# A helical minibinder against a plasmid-related protein from Bacillales

The surface covered by the starting binder was largely hydrophobic. It ran from the target's N-terminal loop, across a helix and adjoining strands, to its C-terminal tail, and the 63-residue binder laid two helices over it. All structures and outcomes described here were computed, not measured.

Target sequence: MISAFCRQYPIKHIKNKHAAIFAAYHRDIPNIISNPDYVGQNPKEPSSIELYKFLTDHLLVAIKLDPSGYLYLSSFYDLHNGSDKIKKRLRTGRIVPFSSI

Starting binder: MTALERLKRRAQRVARLIDRLVKRRIEKYDRGEDSEEDKKEKRRLRRLSRRMGRYFRIFLDMQ

Structure prediction before any mutation:
Amino acid sequence: MISAFCRQYPIKHIKNKHAAIFAAYHRDIPNIISNPDYVGQNPKEPSSIELYKFLTDHLLVAIKLDPSGYLYLSSFYDLHNGSDKIKKRLRTGRIVPFSSI
Amino acid sequence: MTALERLKRRAQRVARLIDRLVKRRIEKYDRGEDSEEDKKEKRRLRRLSRRMGRYFRIFLDMQ
């Protein structure tokens, strides 16, 4: 049976597409979830919460609650040009500092 | 129901609470609200986020 948090396909996709990031940082996922630097929502995926954390790399964890009620880890990767992307996303209001909410 | 299925259900309930609370907190933050109720909501969000992190640690350890 596939885990309620991690359907087998999303986990295999993350491991295959972002293998180096997963190997380096997967143990940090619980800490990123518990205390991110920034929180937001991808405008194209409103059922998804994005959690941002700087750990040498700018990491993004996306957690999705699909319409049937299943919770899963939909994305885990590093933001290329992360500092610039974070500045832009703060300007547009896509993300806010977690400390502010 | 198995222990794992019970844990998954609890995590799903917490995730729904976090989703609603984050959206409410962003709206209030955008309006500049900073009452005593906002402080309580911030503390609740931190508690729920820590709990969700513990759930994910358990689930990752099961991988």

Each mutant was made from, and compared with, the best design so far, called the incumbent. Residues belong to the binder unless marked as the target's.

## The length of the two helices

The first mutant was Gln12Met + Leu45Arg + Phe59Tyr. Gln12 had rested on target Gly69, Leu45 on target Phe98 and Ile101, and Phe59 on target Phe5. Predicted affinity was far lower, and no reliable pose emerged. Placing a charge against the hydrophobic tail was one plausible cause.

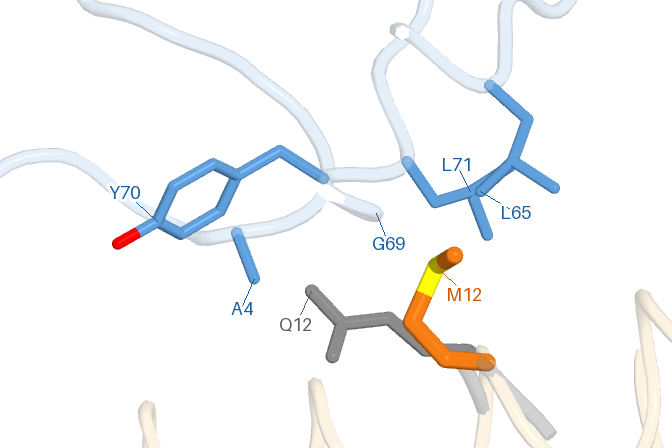
Gln12Met laid onto the earlier pose near target Gly69 and Leu71, with the old side chain gray, the new one orange and target residues blue. Dashes in these pictures mark polar contacts in a single prediction; the text goes by what most predictions agree on, which may be fewer bonds.

Gln12Glu + Ser49Arg changed the residues lying against target Gly69 and Ser34, respectively. This mutant was predicted to bind much worse. It could not be placed with confidence, perhaps because arginine was too long and charged for the site.

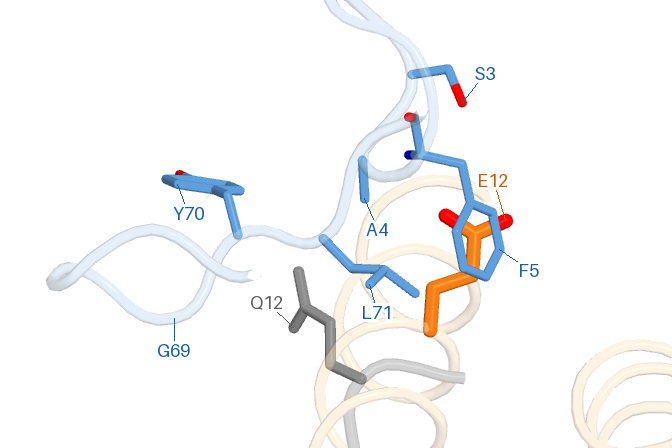
Gln12Glu laid onto the earlier pose near target Ala4, Gly69 and Tyr70.

Asp19Leu + Arg57Tyr replaced an aspartate beside target Ile49 and an arginine that touched target Pro30 and hydrogen-bonded to target Asn31. The modelled interface deteriorated. Leu19 met target Ser48 and Ile49, while Tyr57 kept the proline contact without the hydrogen bond, a possible cost.

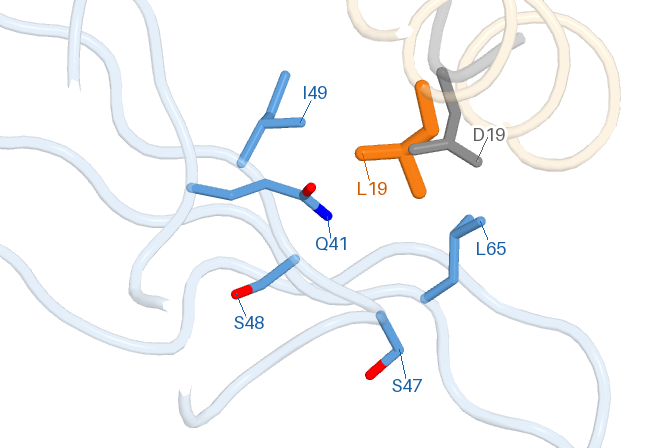
Asp19Leu beside target Ser48 and Ile49.

In Arg46Phe + Phe56Tyr, the outgoing arginine had lain against target Phe98 and bonded to its backbone, and the phenylalanine had covered target Phe5, Ile33 and Leu71. The pair was expected to hurt. Tyr56 added hydrogen bonds to the backbone of target Leu71 and Leu73, but Phe46 could make none. Burying a hydroxyl may also have offset the new bonds.

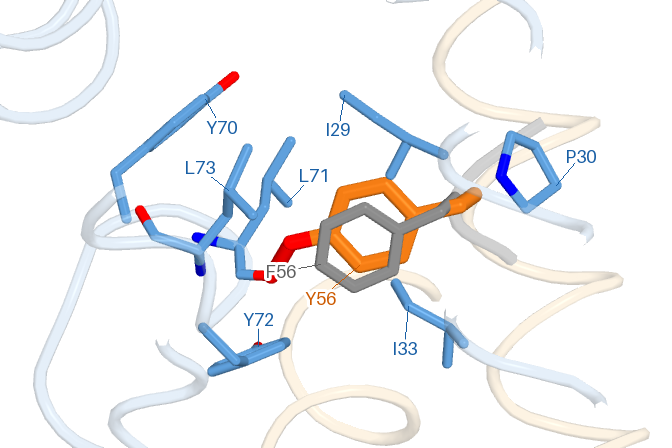
Phe56Tyr among target Ile33, Leu71 and Leu73.

## The target's two termini

Glu5Ala + Arg57Gln + Phe59Arg altered a residue with no stable contact, the partner of target Pro30 and Asn31, and the ring on target Phe5. Predicted affinity fell sharply, and the pose was uncertain. Trading aromatic packing for a charge at position 59 was a likely contributor.

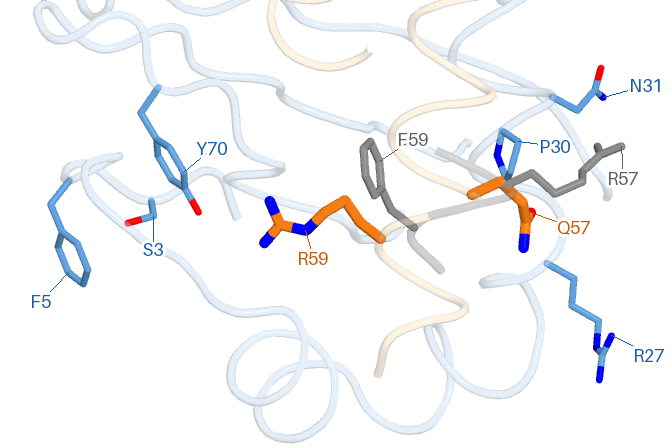
Arg57Gln and Phe59Arg with target Phe5, Pro30 and Asn31.

Glu5His + Tyr29Phe + Leu45Glu came next. Glu5 had no regular partner, Tyr29 had touched target Val96, Ser100 and Ile101, and Leu45 target Phe98 and Ile101. The mutant was predicted to bind far worse and gave no trustworthy pose. Position 45 may have tolerated neither sign of charge.

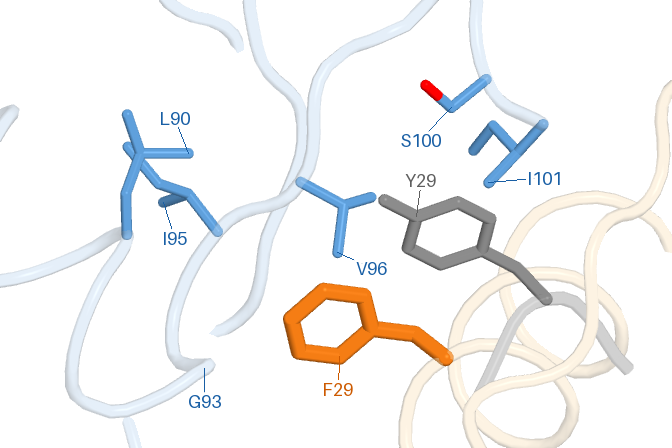
Tyr29Phe laid onto the earlier pose near target Val96, Ser100 and Ile101.

Gln12Val + Arg25Phe + Phe59Val changed the contacts with target Gly69, Ile101 and Phe5, including Arg25's hydrogen bond to the Ile101 backbone. Predicted affinity was lower. Val12 moved to target Leu65, Phe25 to target Val96, and Val59 only grazed target Phe5. Tyr29 and Leu45 also left target Ile101, suggesting a looser hold on the tail.

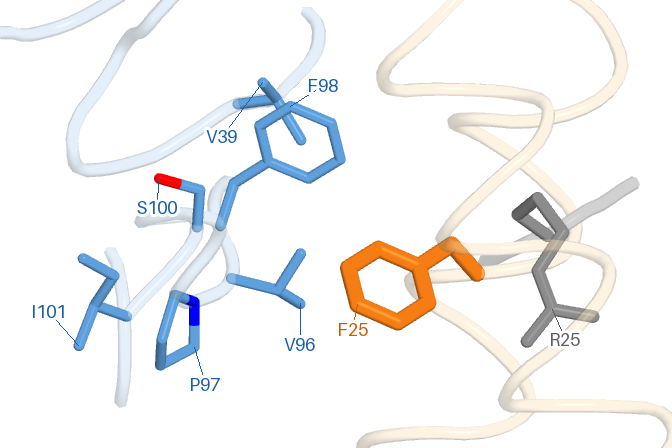
Arg25Phe near target Val96 and Ile101.

Tyr29His + Phe56Ala shrank the residue on target Val96, Ser100 and Ile101 and the one on target Phe5, Ile33 and Leu71. The modelled interface improved, and this mutant became the incumbent. His29 hydrogen-bonded to target Ser100, Ala56 sat against target Phe5 and Pro30, and Lys23 gained a bond to the backbone of target Pro46, although Arg57 lost its own bond. Removing the ring may have let the helices settle, but neither replacement was tested alone.

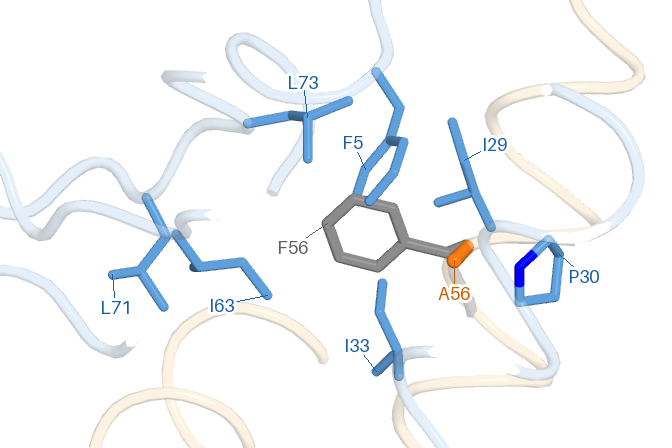
Phe56Ala among target Phe5, Pro30 and Ile33.

## The central helix and strands

Lys23Leu + Ser49Thr + Arg57Asn replaced residues touching target Gln41 and Pro46, Ser34, and Pro30, respectively. Predicted affinity was about the same, so the incumbent stayed. Thr49 bonded to the backbone of target Ser34 and reached target Phe98, possibly balancing the hydrogen bond lost at position 23. Asn57 still touched the proline.

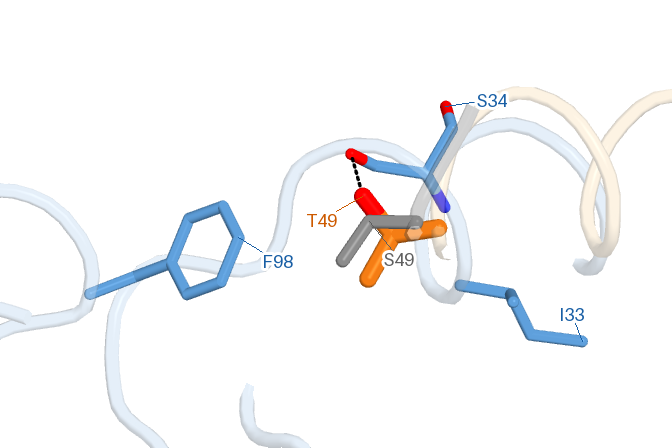
Ser49Thr beside target Ser34 and Phe98.

Asp19Leu + His29Tyr + Ala56Leu altered the neighbors of target Ile49, of target Val96 and Ser100, and of target Phe5 and Pro30. The combination was expected to hurt badly. Leu19 added target Leu65 and Leu56 reached target Ile2 and Ile33, but the bond to target Ser100 vanished, and Ala15, Met52 and Phe59 lost contacts. Renewed bulk at position 56 may have displaced the binder.

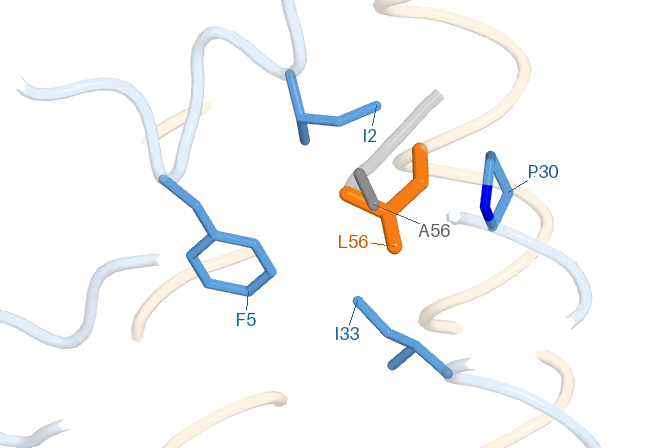
Ala56Leu among target Ile2, Phe5, Pro30 and Ile33.

Gln12Glu + Asp19Tyr + Ser49Met changed residues then resting on target Tyr70, Ile49 and Ser34, respectively. The mutant was predicted to bind better and took over as incumbent. Glu12 kept the same neighbor. Tyr19 spread over target Ser47, Ile49, Leu65 and Leu71 and bonded to the backbone of target Pro46, which Lys23 released. Met49 extended to target Pro36, Leu51 and Phe98. Both larger side chains probably covered hydrophobic surface that the short polar ones had missed. Glu12's presence here also pointed to Arg49 as the trouble in the second mutant.

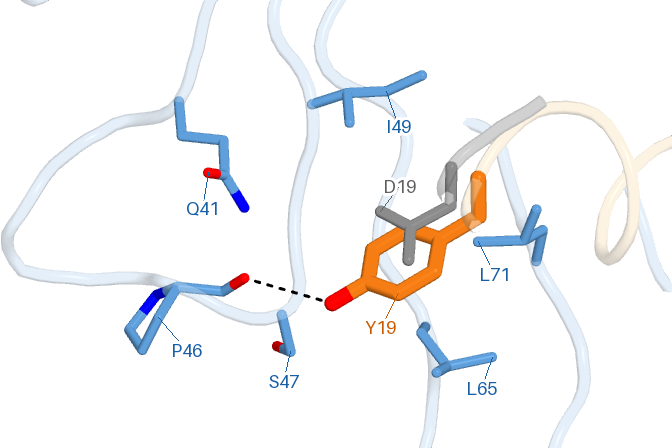
Asp19Tyr among target Pro46, Ile49, Leu65 and Leu71.

Tyr19Met + Leu45Tyr exchanged that newly placed tyrosine and the leucine on target Phe98 and Ile101. The modelled interface deteriorated severely. Met19 shifted toward target Ile63 and Lys64, giving up the hydrogen bond and target Ile49 and Leu71. Tyr45 kept the leucine's partners, but its bulk may have pushed Met49 off target Pro36 and Leu51.

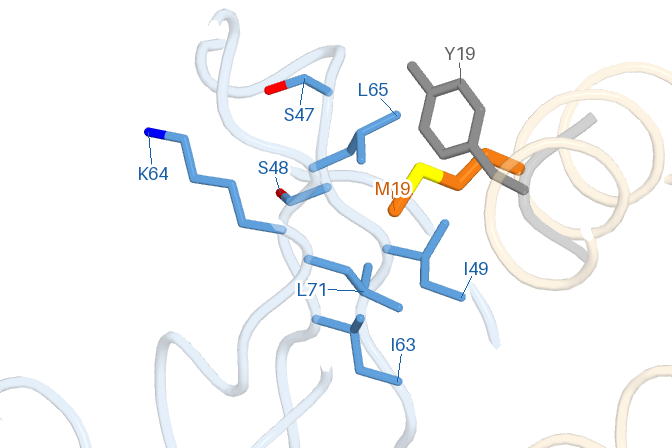
Tyr19Met near target Ser47, Ile63 and Leu65.

Ala15Gly + Arg46Glu + Leu60Lys involved the alanine on target Leu71, the arginine bonded to target Phe98, and the leucine on target Cys6, Ile29 and Pro30. Predicted affinity was much lower. Gly15 hardly reached its partner, Glu46 lost the bond, and Lys60 left its hydrophobic patch for target His26. Any of these losses could have mattered.

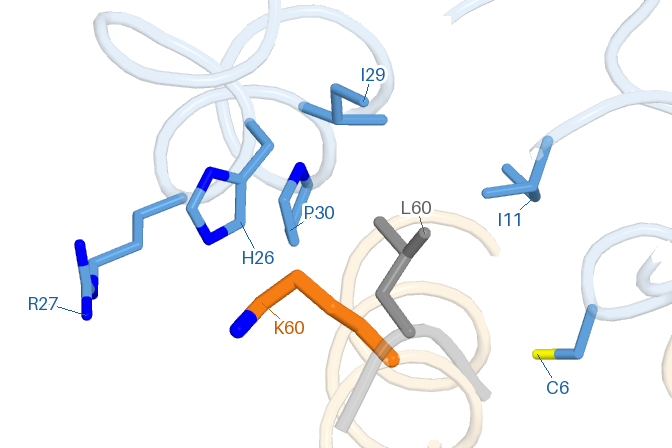
Leu60Lys near target His26, Ile29 and Pro30.

Arg16Ile + Met49Phe replaced an arginine bonded to the backbone of target Gly69 and the methionine spanning target Ser34, Pro36, Leu51 and Phe98. No real change in binding was predicted, and the incumbent remained. Ile16 had no lasting contact, while Phe49 exchanged target Ser34 for Val39. The site appeared to accept either large hydrophobic residue.

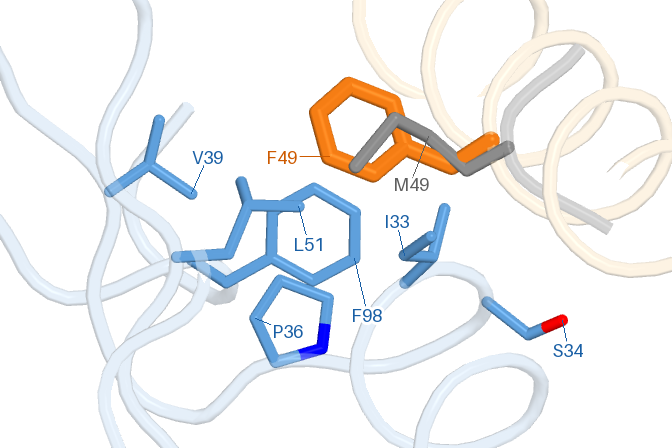
Met49Phe among target Pro36, Val39, Leu51 and Phe98.

## The rim, the tail and the strand face

Lys8His + Arg57Trp changed residues touching target Ser3 and Pro30, respectively. The mutant was predicted to bind far worse. His8 moved to target Ile2 and Cys6, and Trp57 stayed on the proline, so the contacts did not explain the drop.

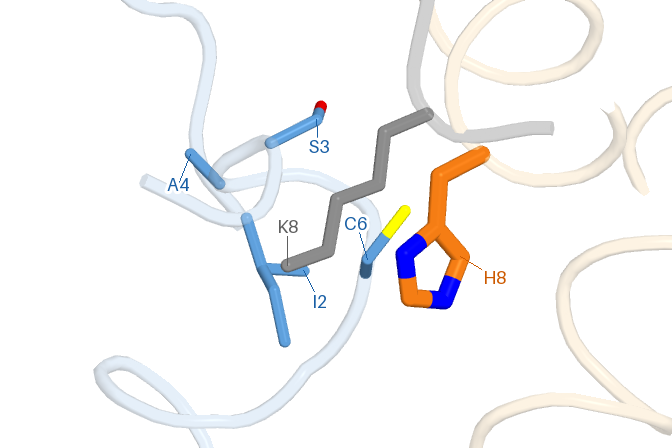
Lys8His near target Ile2, Ser3 and Cys6.

Lys23Arg + Arg50Gly altered residues that only brushed target Gln41 and Ser34, respectively. The modelled interface was essentially no better or worse, leaving the incumbent in place. Arg23 settled against the glutamine and Gly50 remained marginal, while Tyr19 and Met49 lost some packing. These small shifts may have cancelled.

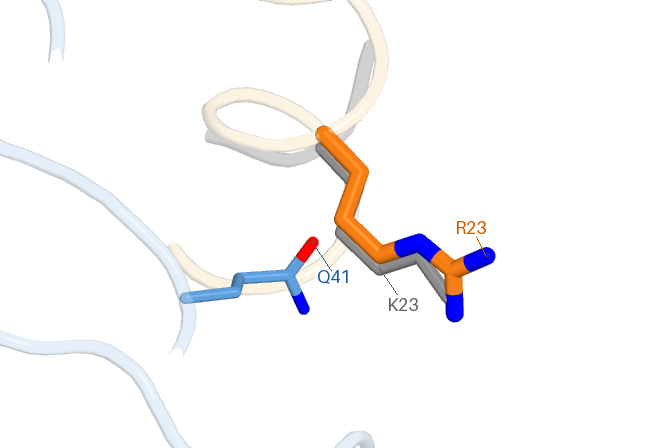
Lys23Arg beside target Gln41.

Leu45His + Arg46His changed the leucine on target Phe98 and Ile101 and the arginine bonded to the Phe98 backbone. The pair was expected to hurt greatly. Both histidines kept those contacts, and His45 added a bond to the backbone of target Ile101, although Tyr19 lost its bond to target Pro46. A polar ring may have been costly to bury where leucine had sat.

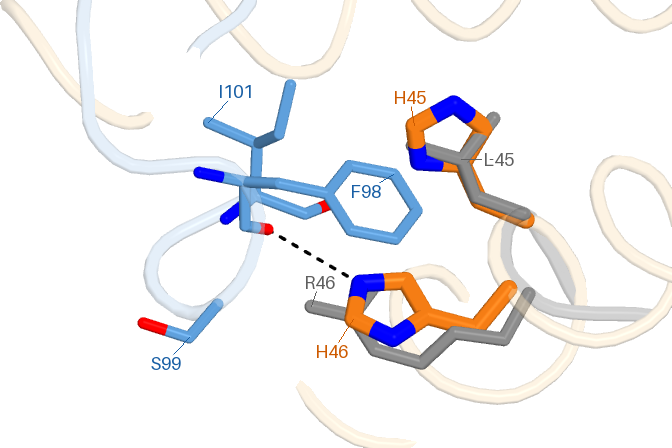
Leu45His and Arg46His against target Phe98 and Ile101.

Ile18Gly + Val22Leu + Asp30Ile replaced residues with little contact: Ile18 had skimmed target Ile49, Val22 target Val39 and Ile49, and Asp30 had no steady partner. Predicted affinity was higher, making this the incumbent. Leu22 rested firmly on target Val39 and Ile49, Gly18 made no steady contact, and Ile30 just reached target Gly93 and Val96. Lys23 bonded to target Gln41 and the Pro46 backbone. Leucine's longer reach was a likely contributor, though it was not isolated.

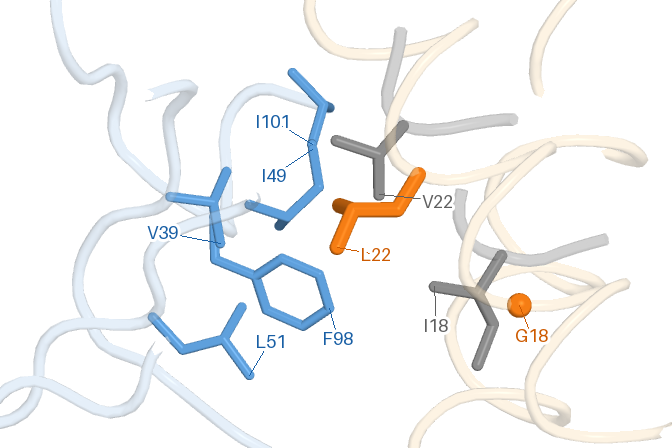
Val22Leu and Ile18Gly near target Val39 and Ile49.

## What this surface asks of a binder

That mutant was the best design overall. It carried Gln12Glu + Ile18Gly + Asp19Tyr + Val22Leu + Tyr29His + Asp30Ile + Ser49Met + Phe56Ala, had a confidently modelled interface, and was predicted to bind far better than the start.

Final binder: MTALERLKRRAERVARLGYRLLKRRIEKHIRGEDSEEDKKEKRRLRRLMRRMGRYARIFLDMQ

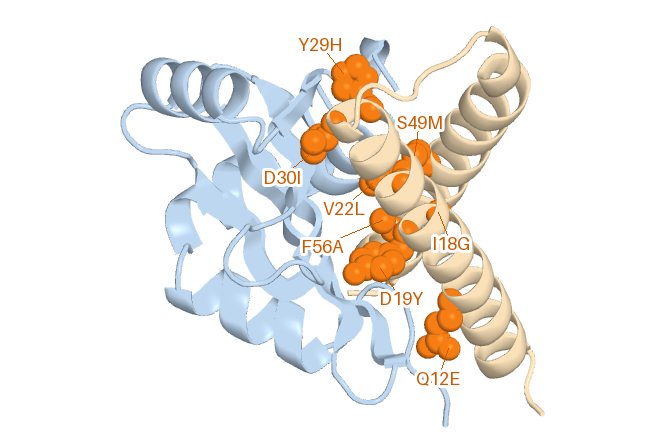
The final complex, with the target pale blue, the binder pale orange and side chains that differ from the start as orange spheres.

Every mutant combined replacements, so the preferences at single positions are inferences. On the strands, the predictions favored Tyr19, covering target Ile49, Leu65 and Leu71 while bonding to the nearby loop backbone, and Leu22 on target Val39 and Ile49. At position 49 they favored methionine, with phenylalanine tolerated, reaching target Leu51 and Phe98.

At the target's tail they favored Leu45 for packing, His29 beside target Ser100, and Arg25 and Arg46 for backbone hydrogen bonds. At the other end they favored a small Ala56 against target Phe5 and Pro30, with hydrophobic Phe59 and Leu60 alongside.

The predictions argued against charged or aromatic residues at position 45, charge at 49, 59 or 60, renewed bulk at 56, and large rings at 57. Added hydrogen bonds alone did not ensure higher predicted affinity; the favored designs matched side-chain size to each hydrophobic patch and kept the polar bonds around its edge.